# Side-chain replacements in a minibinder against a bacterial muconolactone isomerase domain-containing protein

Target sequence: MKFLIAVEPNPARQPPPEQLPQLLRAQADTLRAQLQSGKLDCVYSTGQGAGFGIADAASVEQVWERIAENPFALFWDITVTALGDPIALTEIQVRMVTAAQPVGATSRN

Starting binder sequence: SEEEEMQMLVDMLRHYLNMLKSGVLDDKQVRVMSIRVRRRLAKADELSEEARELLQEMKKDLKPLEAKYAKERRRRERRRRRGGGRRRRRRS

Predicted complex (target, then binder):
């Protein structure tokens, strides 16, 4: 399954400044390893310290285990969203809408 | 050095404990902190006594929050199953 992980900095939960170099180094190492292993499909920074990535995991619990590998995670606001297949969903919706229409030029008995 | 790295860890654990006791952590931060505490305690032999004591204090303070949020997650999961995946029984 795929999950969207979105993070934002939280001004009320900032790391101590003297720890910042070590935390940034650990974050870079963690993200690199997770990309290499396929635990993350992608990860990108956005403006103002925010970012997102796509995780491939068996469960949401496994996603949180991966988030916790990054020591910066305690200092973020984090959102995790399960992702579906929009093509498969659209095909289901087409069938539902078509079945609800009067029978005519698109008859599908 | 090894001594400096352990002191940095102790200082960070005190910071985490202060955040936990101040009550500003939500469900997600409790989950992250719980996982990290568990992982650190799994290697307790590599920790100073002070680091172990801080982690045990954090573990103690996390337990009621873990229970609360685990209950809330189970409720959300039940509603999602009932709303999106209701099982039909059929006689044939």

All structures and effects described here came from computation, and none was measured experimentally.

(1) The binder replacements M12N, Y16M, M33Y and R36V weakened the modelled interaction relative to the starting design, which remained the baseline. Val36 could not reproduce the hydrogen bond from Arg36 to the backbone of target Ala68. Asn12 lost touch with target Leu23, and Met16 with target Phe75, while Tyr33 still met target Leu74. Together, these losses probably outweighed a new hydrogen bond from binder Gln29 to target Arg13.

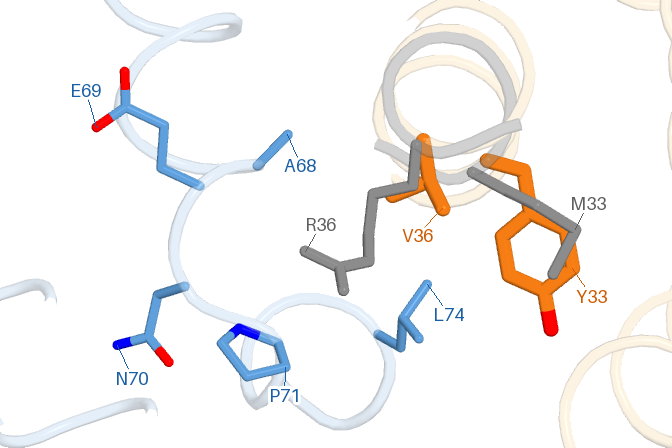
R36V and M33Y near target Ala68, Pro71 and Leu74, with old side chains in gray, new ones in orange and target residues in blue. Each close-up shows one of several predicted models, with close polar atoms joined by dashes; some don't hold up in repeat predictions, and the text doesn't count them.

(2) Combining Q29W, I35K, R36N and R38W was computed to be highly unfavorable. The mutant could not be placed reliably, so only the old contacts offered clues. Binder Gln29 and Arg36 had hydrogen-bonded to the target backbone at Trp76 and Ala68, and Arg38 had formed a salt bridge with target Glu65. Lys35 also brought a charge to where isoleucine had rested against target Trp64 and Ala68.

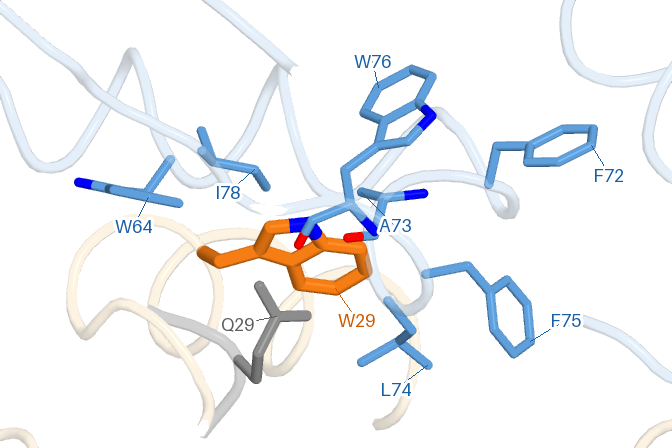
Q29W, overlaid on the baseline pose, near target Trp64, Leu74 and Trp76.

(3) With I35R and R39K, the mutant was expected to be a much weaker binder. Its position on the target was uncertain. In the binder's second helix, Ile35 had fitted against target Trp64, Glu65 and Ala68, a partly nonpolar patch that may suit arginine poorly. Binder Arg39 had both paired with the charge of target Glu65 and hydrogen-bonded to its backbone, which is harder for lysine's single amino group.

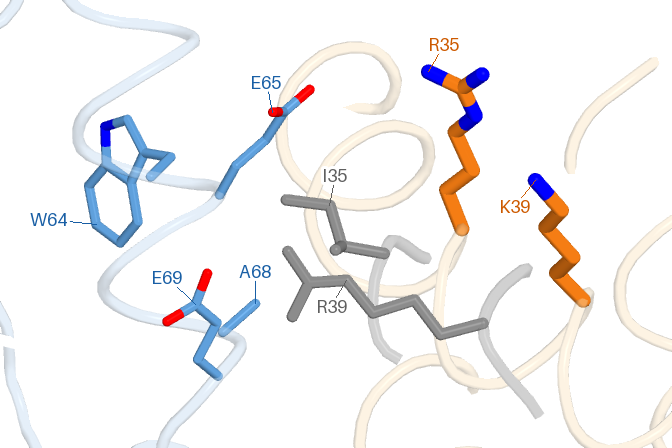
I35R and R39K near target Trp64, Glu65 and Ala68.

(4) Y16R, K28Y, R31K and R36M were predicted to destabilize the complex greatly. No dependable binding arrangement emerged. Arg16 put a charge where the binder's tyrosine had covered hydrophobic target Leu74 and Phe75, and Met36 had no side-chain donor for the backbone of target Ala68. Either could have mattered, as could disturbing binder Lys28 and Arg31 beside target Trp64.

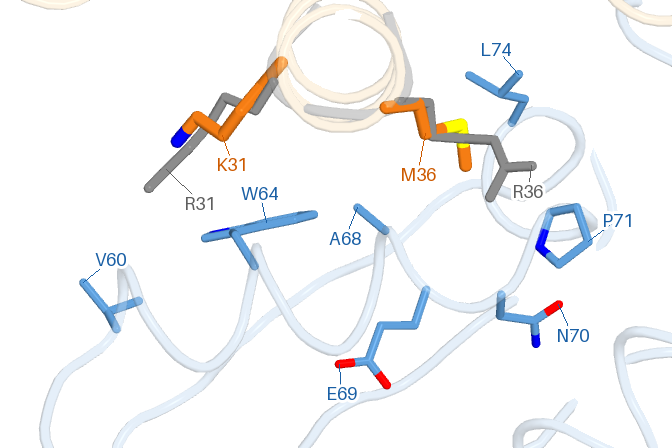
R36M and R31K near target Trp64, Ala68 and Pro71.

(5) Under M19E, Q29R, R31H and M33R, the modelled interaction became far weaker. The model settled on no trustworthy pose. Binder Met19 had lain against target Arg13 and Phe75, while Gln29 and Met33 had flanked target Leu74. Charging all three positions may have made this hydrophobic patch costly to bury, since charged groups resist losing their surrounding water.

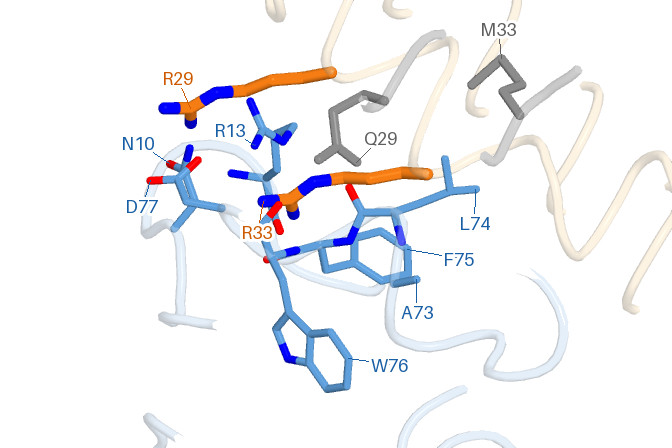
Q29R and M33R, overlaid on the baseline pose, near target Arg13, Leu74 and Trp76.

(6) The pair M8R and V24L was predicted to stabilize the complex, and this mutant became the baseline. In the binder's loop, Val24 had only grazed target Arg13, whereas the longer leucine nestled against it and gained a backbone hydrogen bond. Arg8 kept the backbone hydrogen bond to target Gln19 but gave up methionine's packing with Gln19 and Gln22. Binder Met12 also gained contact with target Phe75. The loop offered a plausible explanation, although neither replacement was tested alone.

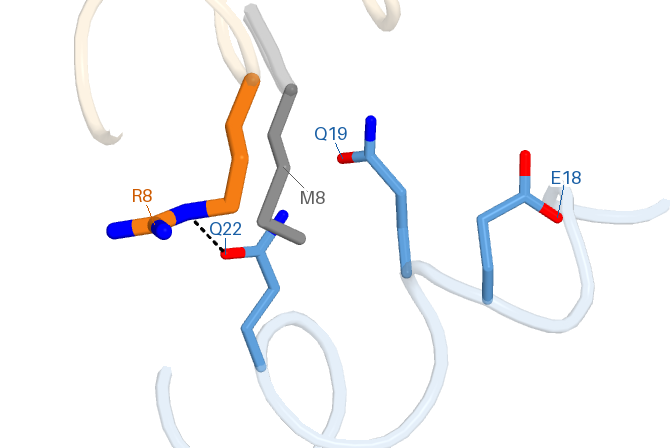
M8R near target Glu18, Gln19 and Gln22.

(7) The mutant carrying L25I, K28A, R31Y and R39K was expected to be a weaker binder than the new baseline. Ala28 and Tyr31 still touched target Trp64, but alanine lost Lys28's packing and backbone hydrogen bond with target Ile78. Lys39 kept the salt bridge to target Glu65 without the bond to its backbone. Ile25 remained peripheral, and binder Leu24 no longer rested on target Arg13. Preserving a charge pair evidently did not make up for these losses.

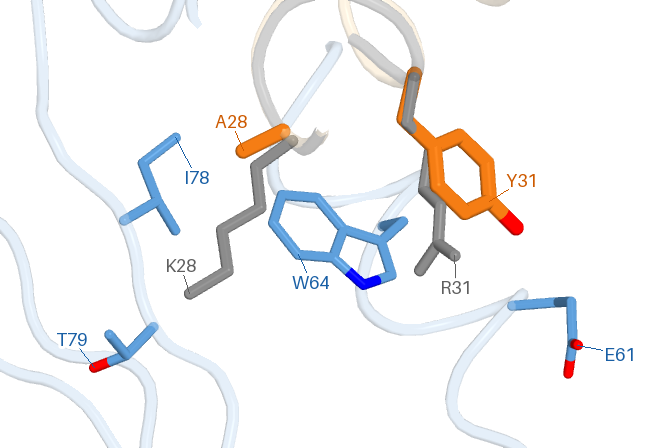
K28A and R31Y near target Trp64 and Ile78.

(8) D11E, R36M, D45G and K68F together made the modelled interaction much weaker. Binder positions 11, 45 and 68 had no lasting contact with the target in this mutant. Met36 lay against target Ala68, Pro71 and Leu74 but lacked the hydrogen bond to Ala68. In the first helix, binder Arg8 and Met12 also loosened from target Gln19. Extra nonpolar contact and a new salt bridge from binder Arg39 to target Glu69 apparently could not compensate.

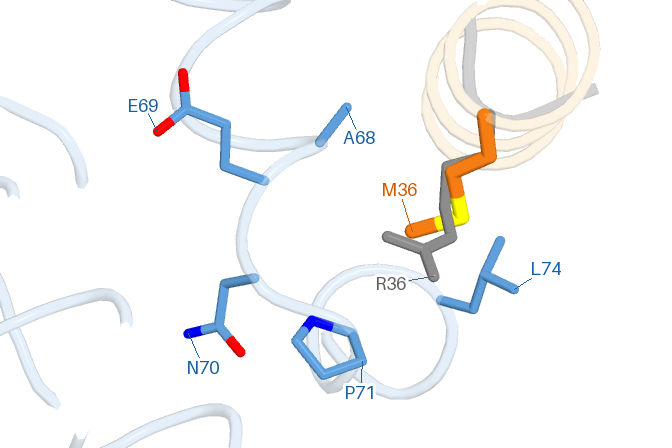
R36M near target Ala68, Pro71 and Leu74.

(9) The replacements R8T and I35Y were computed to be strongly unfavorable. No convincing complex was obtained. Binder position 8 had made a backbone hydrogen bond to target Gln19 as either methionine or arginine, so suspicion fell more on position 35. There, tyrosine may have been too bulky for the space beside target Trp64 and Ala68.

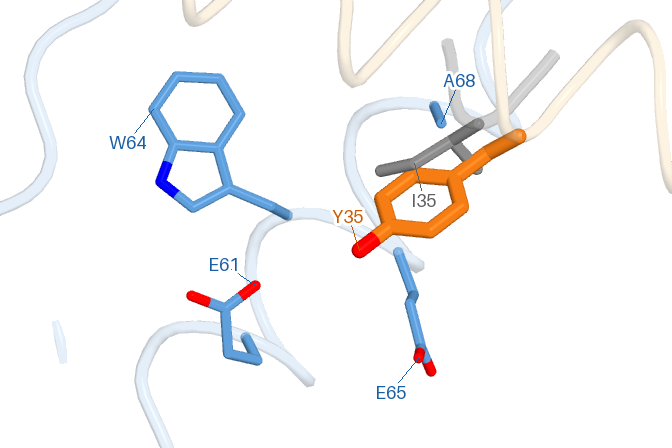
I35Y near target Trp64, Glu65 and Ala68.

(10) Introducing Y16P, L24K, L25M and R36Y was predicted to destabilize the complex severely. The binding mode was left unresolved. Proline tends to disrupt helices, and Pro16 also removed the binder's ring from target Leu74 and Phe75. Lys24 put a positive charge near target Arg13, while Tyr36 displaced the arginine that had bonded to the backbone of target Ala68.

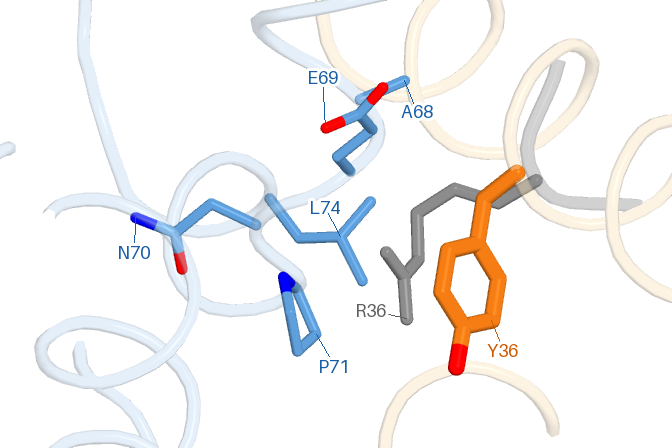
R36Y near target Ala68, Pro71 and Leu74.

(11) With L24A and R31Q, the modelled interaction got weaker. Gln31 stayed against target Trp64, as arginine had. Ala24 only brushed target Arg13, losing both leucine's packing and its backbone hydrogen bond. This resembled the original valine and suggested that a side chain of leucine's reach helped hold the binder's loop in place.

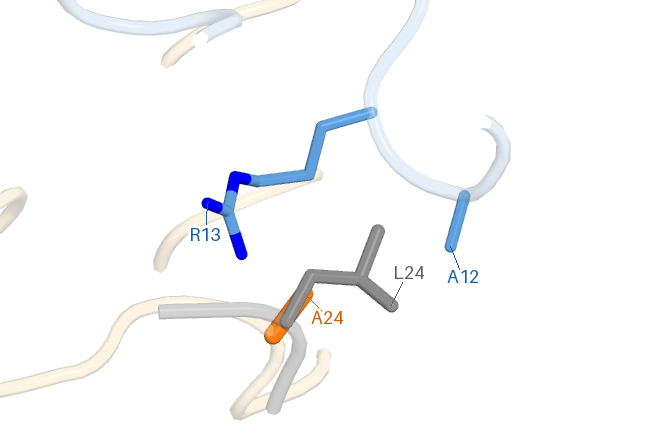
L24A near target Ala12 and Arg13.

(12) L25I, M33R, I35L and R38Y gave a mutant expected to be a far weaker binder. It could not be positioned with confidence. Arg33 again introduced charge where methionine had met target Leu74, and Tyr38 could not form arginine's salt bridge with target Glu65. These seemed likelier causes than the conservative replacements at binder positions 25 and 35.

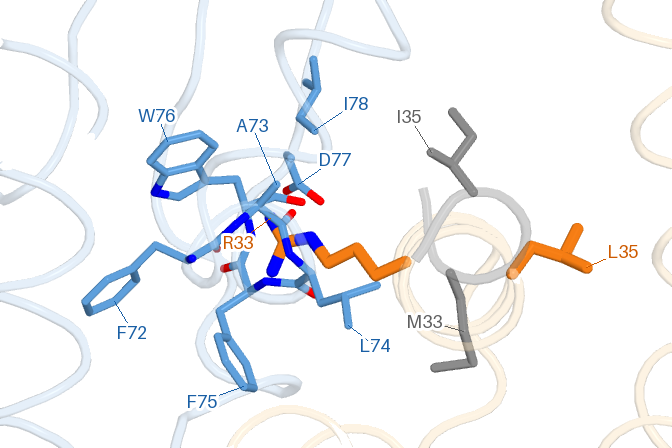
I35L and M33R, overlaid on the baseline pose, with target Leu74, Phe75 and Trp76.

(13) The combination M12F, Y16H, K28E and R36H was computed to be very unfavorable. The resulting pose was too uncertain to interpret. Flexible binder Met12 had fitted among target Pro16, Gln19, Leu23 and Phe75, where a rigid ring might not. His16 offered target Leu74 and Phe75 a smaller, more polar surface. Glu28 could not donate Lys28's hydrogen bond to the backbone of target Ile78, and His36 may have fallen short of target Ala68.

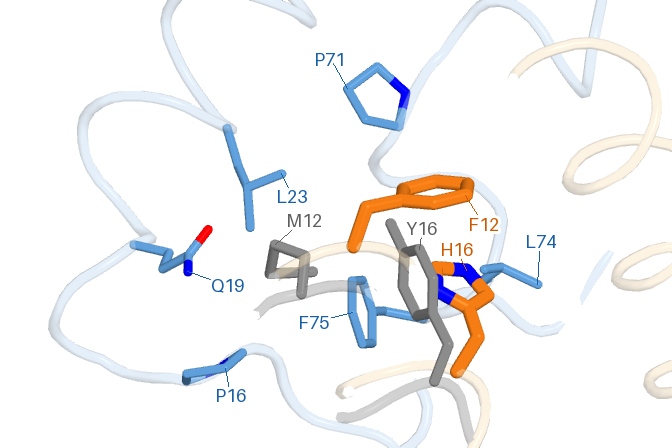
M12F and Y16H, overlaid on the baseline pose, near target Leu23, Leu74 and Phe75.

(14) D11H, M12L, K28N and R36Q strengthened the modelled interaction, and all four were carried into the baseline. Binder Asp11 had scarcely reached target Gln19, but histidine lay against target Pro16, Glu18 and Gln19 and hydrogen-bonded to Glu18. Asn28 and Gln36 preserved the hydrogen bonds to the target backbone at Ile78 and Ala68, showing that neutral amides could fill those roles. Leu12 made lighter contact than methionine had. His11 was the likeliest source of the gain, though it was not isolated.

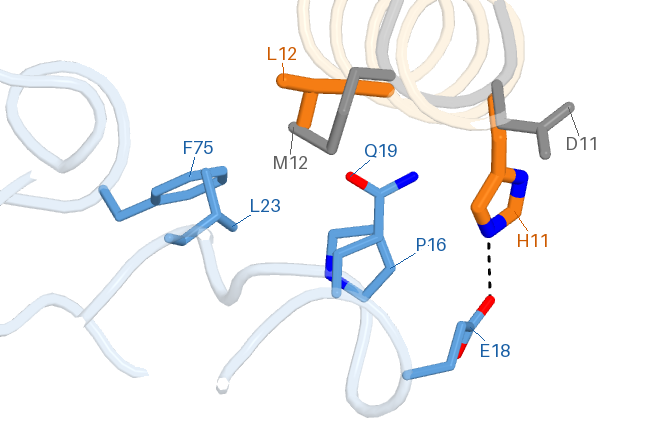
M12L and D11H near target Pro16, Glu18, Gln19 and Phe75.

(15) Adding L25E and R38H was predicted to destabilize the complex substantially. Neither new side chain held a persistent target contact, so the salt bridge from binder Arg38 to target Glu65 disappeared, and Glu25 formed none with target Arg13. Binder Leu24 also lost its hold on target Arg13, and Gln29 its packing with target Leu74. Although Leu25 had hardly touched the target, it may have helped shape the loop.

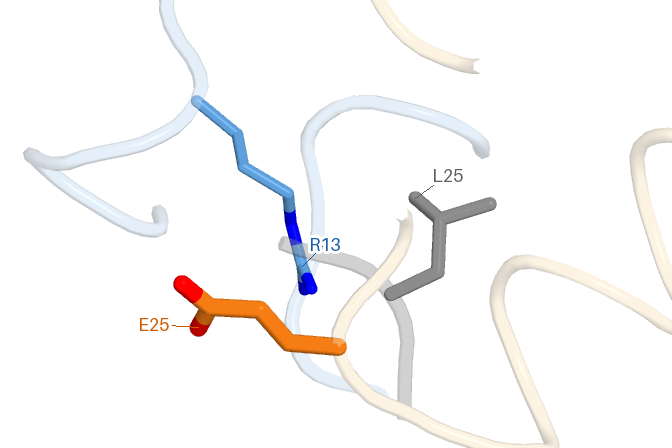
L25E near target Arg13.

(16) The mutant with Q29L and I35L was expected to be a weaker binder. Both leucines touched the same target residues as their predecessors: Arg13 and Leu74 for position 29, and Trp64, Glu65 and Ala68 for position 35. However, Leu29 could not make glutamine's hydrogen bond to the backbone of target Trp76, and binder Arg39 lost its salt bridge with target Glu65. The missing polar contacts probably explained the decline.

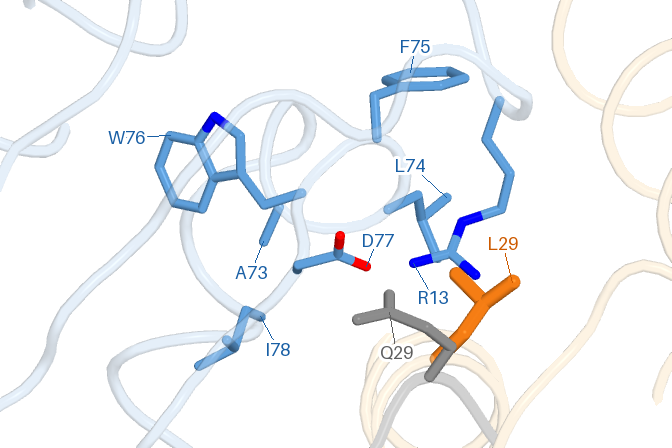
Q29L near target Arg13, Leu74 and Trp76.

(17) After L25F, N28H, R31H and Q36L, the modelled interaction was far weaker. His28 and Leu36 lost the hydrogen bonds to the target backbone at Ile78 and Ala68, a likely cause. His31 stayed against target Trp64, but His28 did not, and Phe25 merely skimmed target Leu74. Binder His11 also slipped from target Gln19.

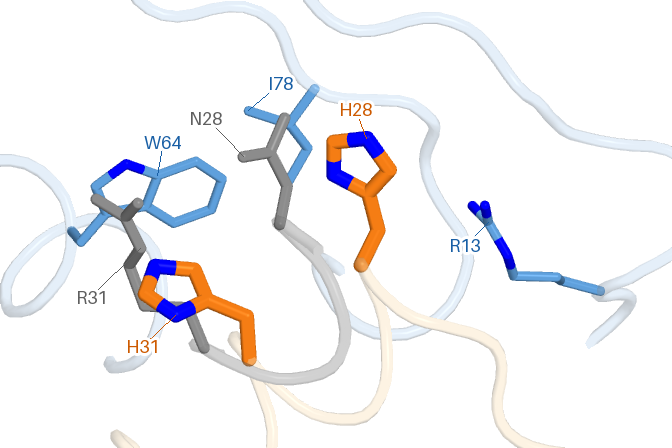
N28H and R31H near target Arg13, Trp64 and Ile78.

(18) L12M, L24W, L25Y and R31I were computed to be markedly unfavorable. Despite their size, Trp24 and Tyr25 only grazed target Arg13, and Leu24's backbone hydrogen bond was gone. Ile31 still met target Trp64, but the restored Met12 did not recover its earlier packing. Binder Arg8 and His15 lost hydrogen bonds to target Gln19 and Gln14, while Arg39 gained a salt bridge with target Glu69. The bulky loop residues may have shifted the first helix.

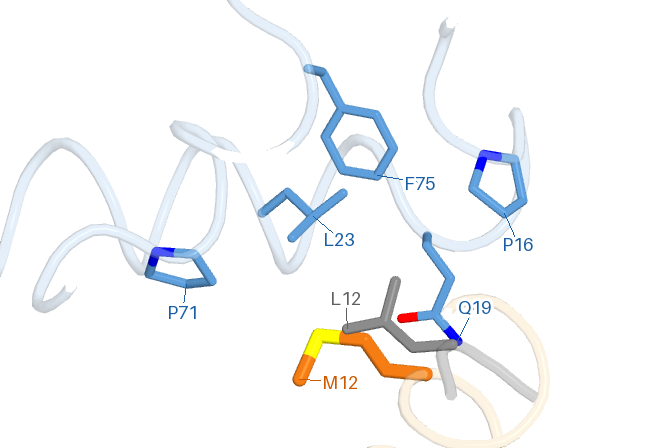
L12M near target Gln19, Leu23 and Pro71.

The best design was mutant 14, carrying M8R, D11H, M12L, V24L, K28N and R36Q. It had a confidently modelled interface and was expected to be a much stronger binder than the starting design.

Final binder sequence: SEEEEMQRLVHLLRHYLNMLKSGLLDDNQVRVMSIQVRRRLAKADELSEEARELLQEMKKDLKPLEAKYAKERRRRERRRRRGGGRRRRRRS

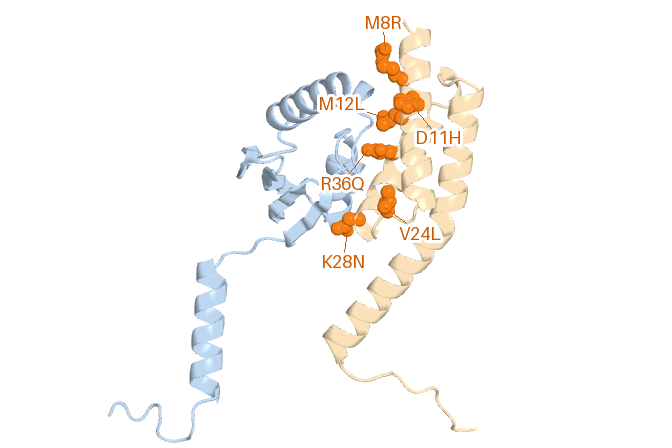
The final complex, with the target in pale blue, the binder in pale orange and side chains that differ from the start as orange spheres.

Every mutant combined several replacements, so preferences at single positions remained inferences. The predictions favored covering target Leu74 and Phe75 with uncharged, largely nonpolar side chains, supplied by binder Tyr16, Met19, Val32 and Met33, with compact Ile35 against target Trp64 and Ala68. Around this patch, they favored hydrogen bonds to the target backbone: binder His15 to Gln14, Asn28 to Ile78, Gln29 to Trp76 and Gln36 to Ala68. At the edges, they favored binder His11 beside target Glu18, Leu24 against target Arg13, and Arg38 and Arg39 paired with target Glu65.

The predictions argued against new charges at binder positions 16, 19, 33 and 35, a large ring at 35, and either very small or very bulky side chains at 24. They also disfavored nonpolar replacements at 28, 29 and 36, where extra packing or similar shape did not appear to substitute for a well-placed hydrogen bond.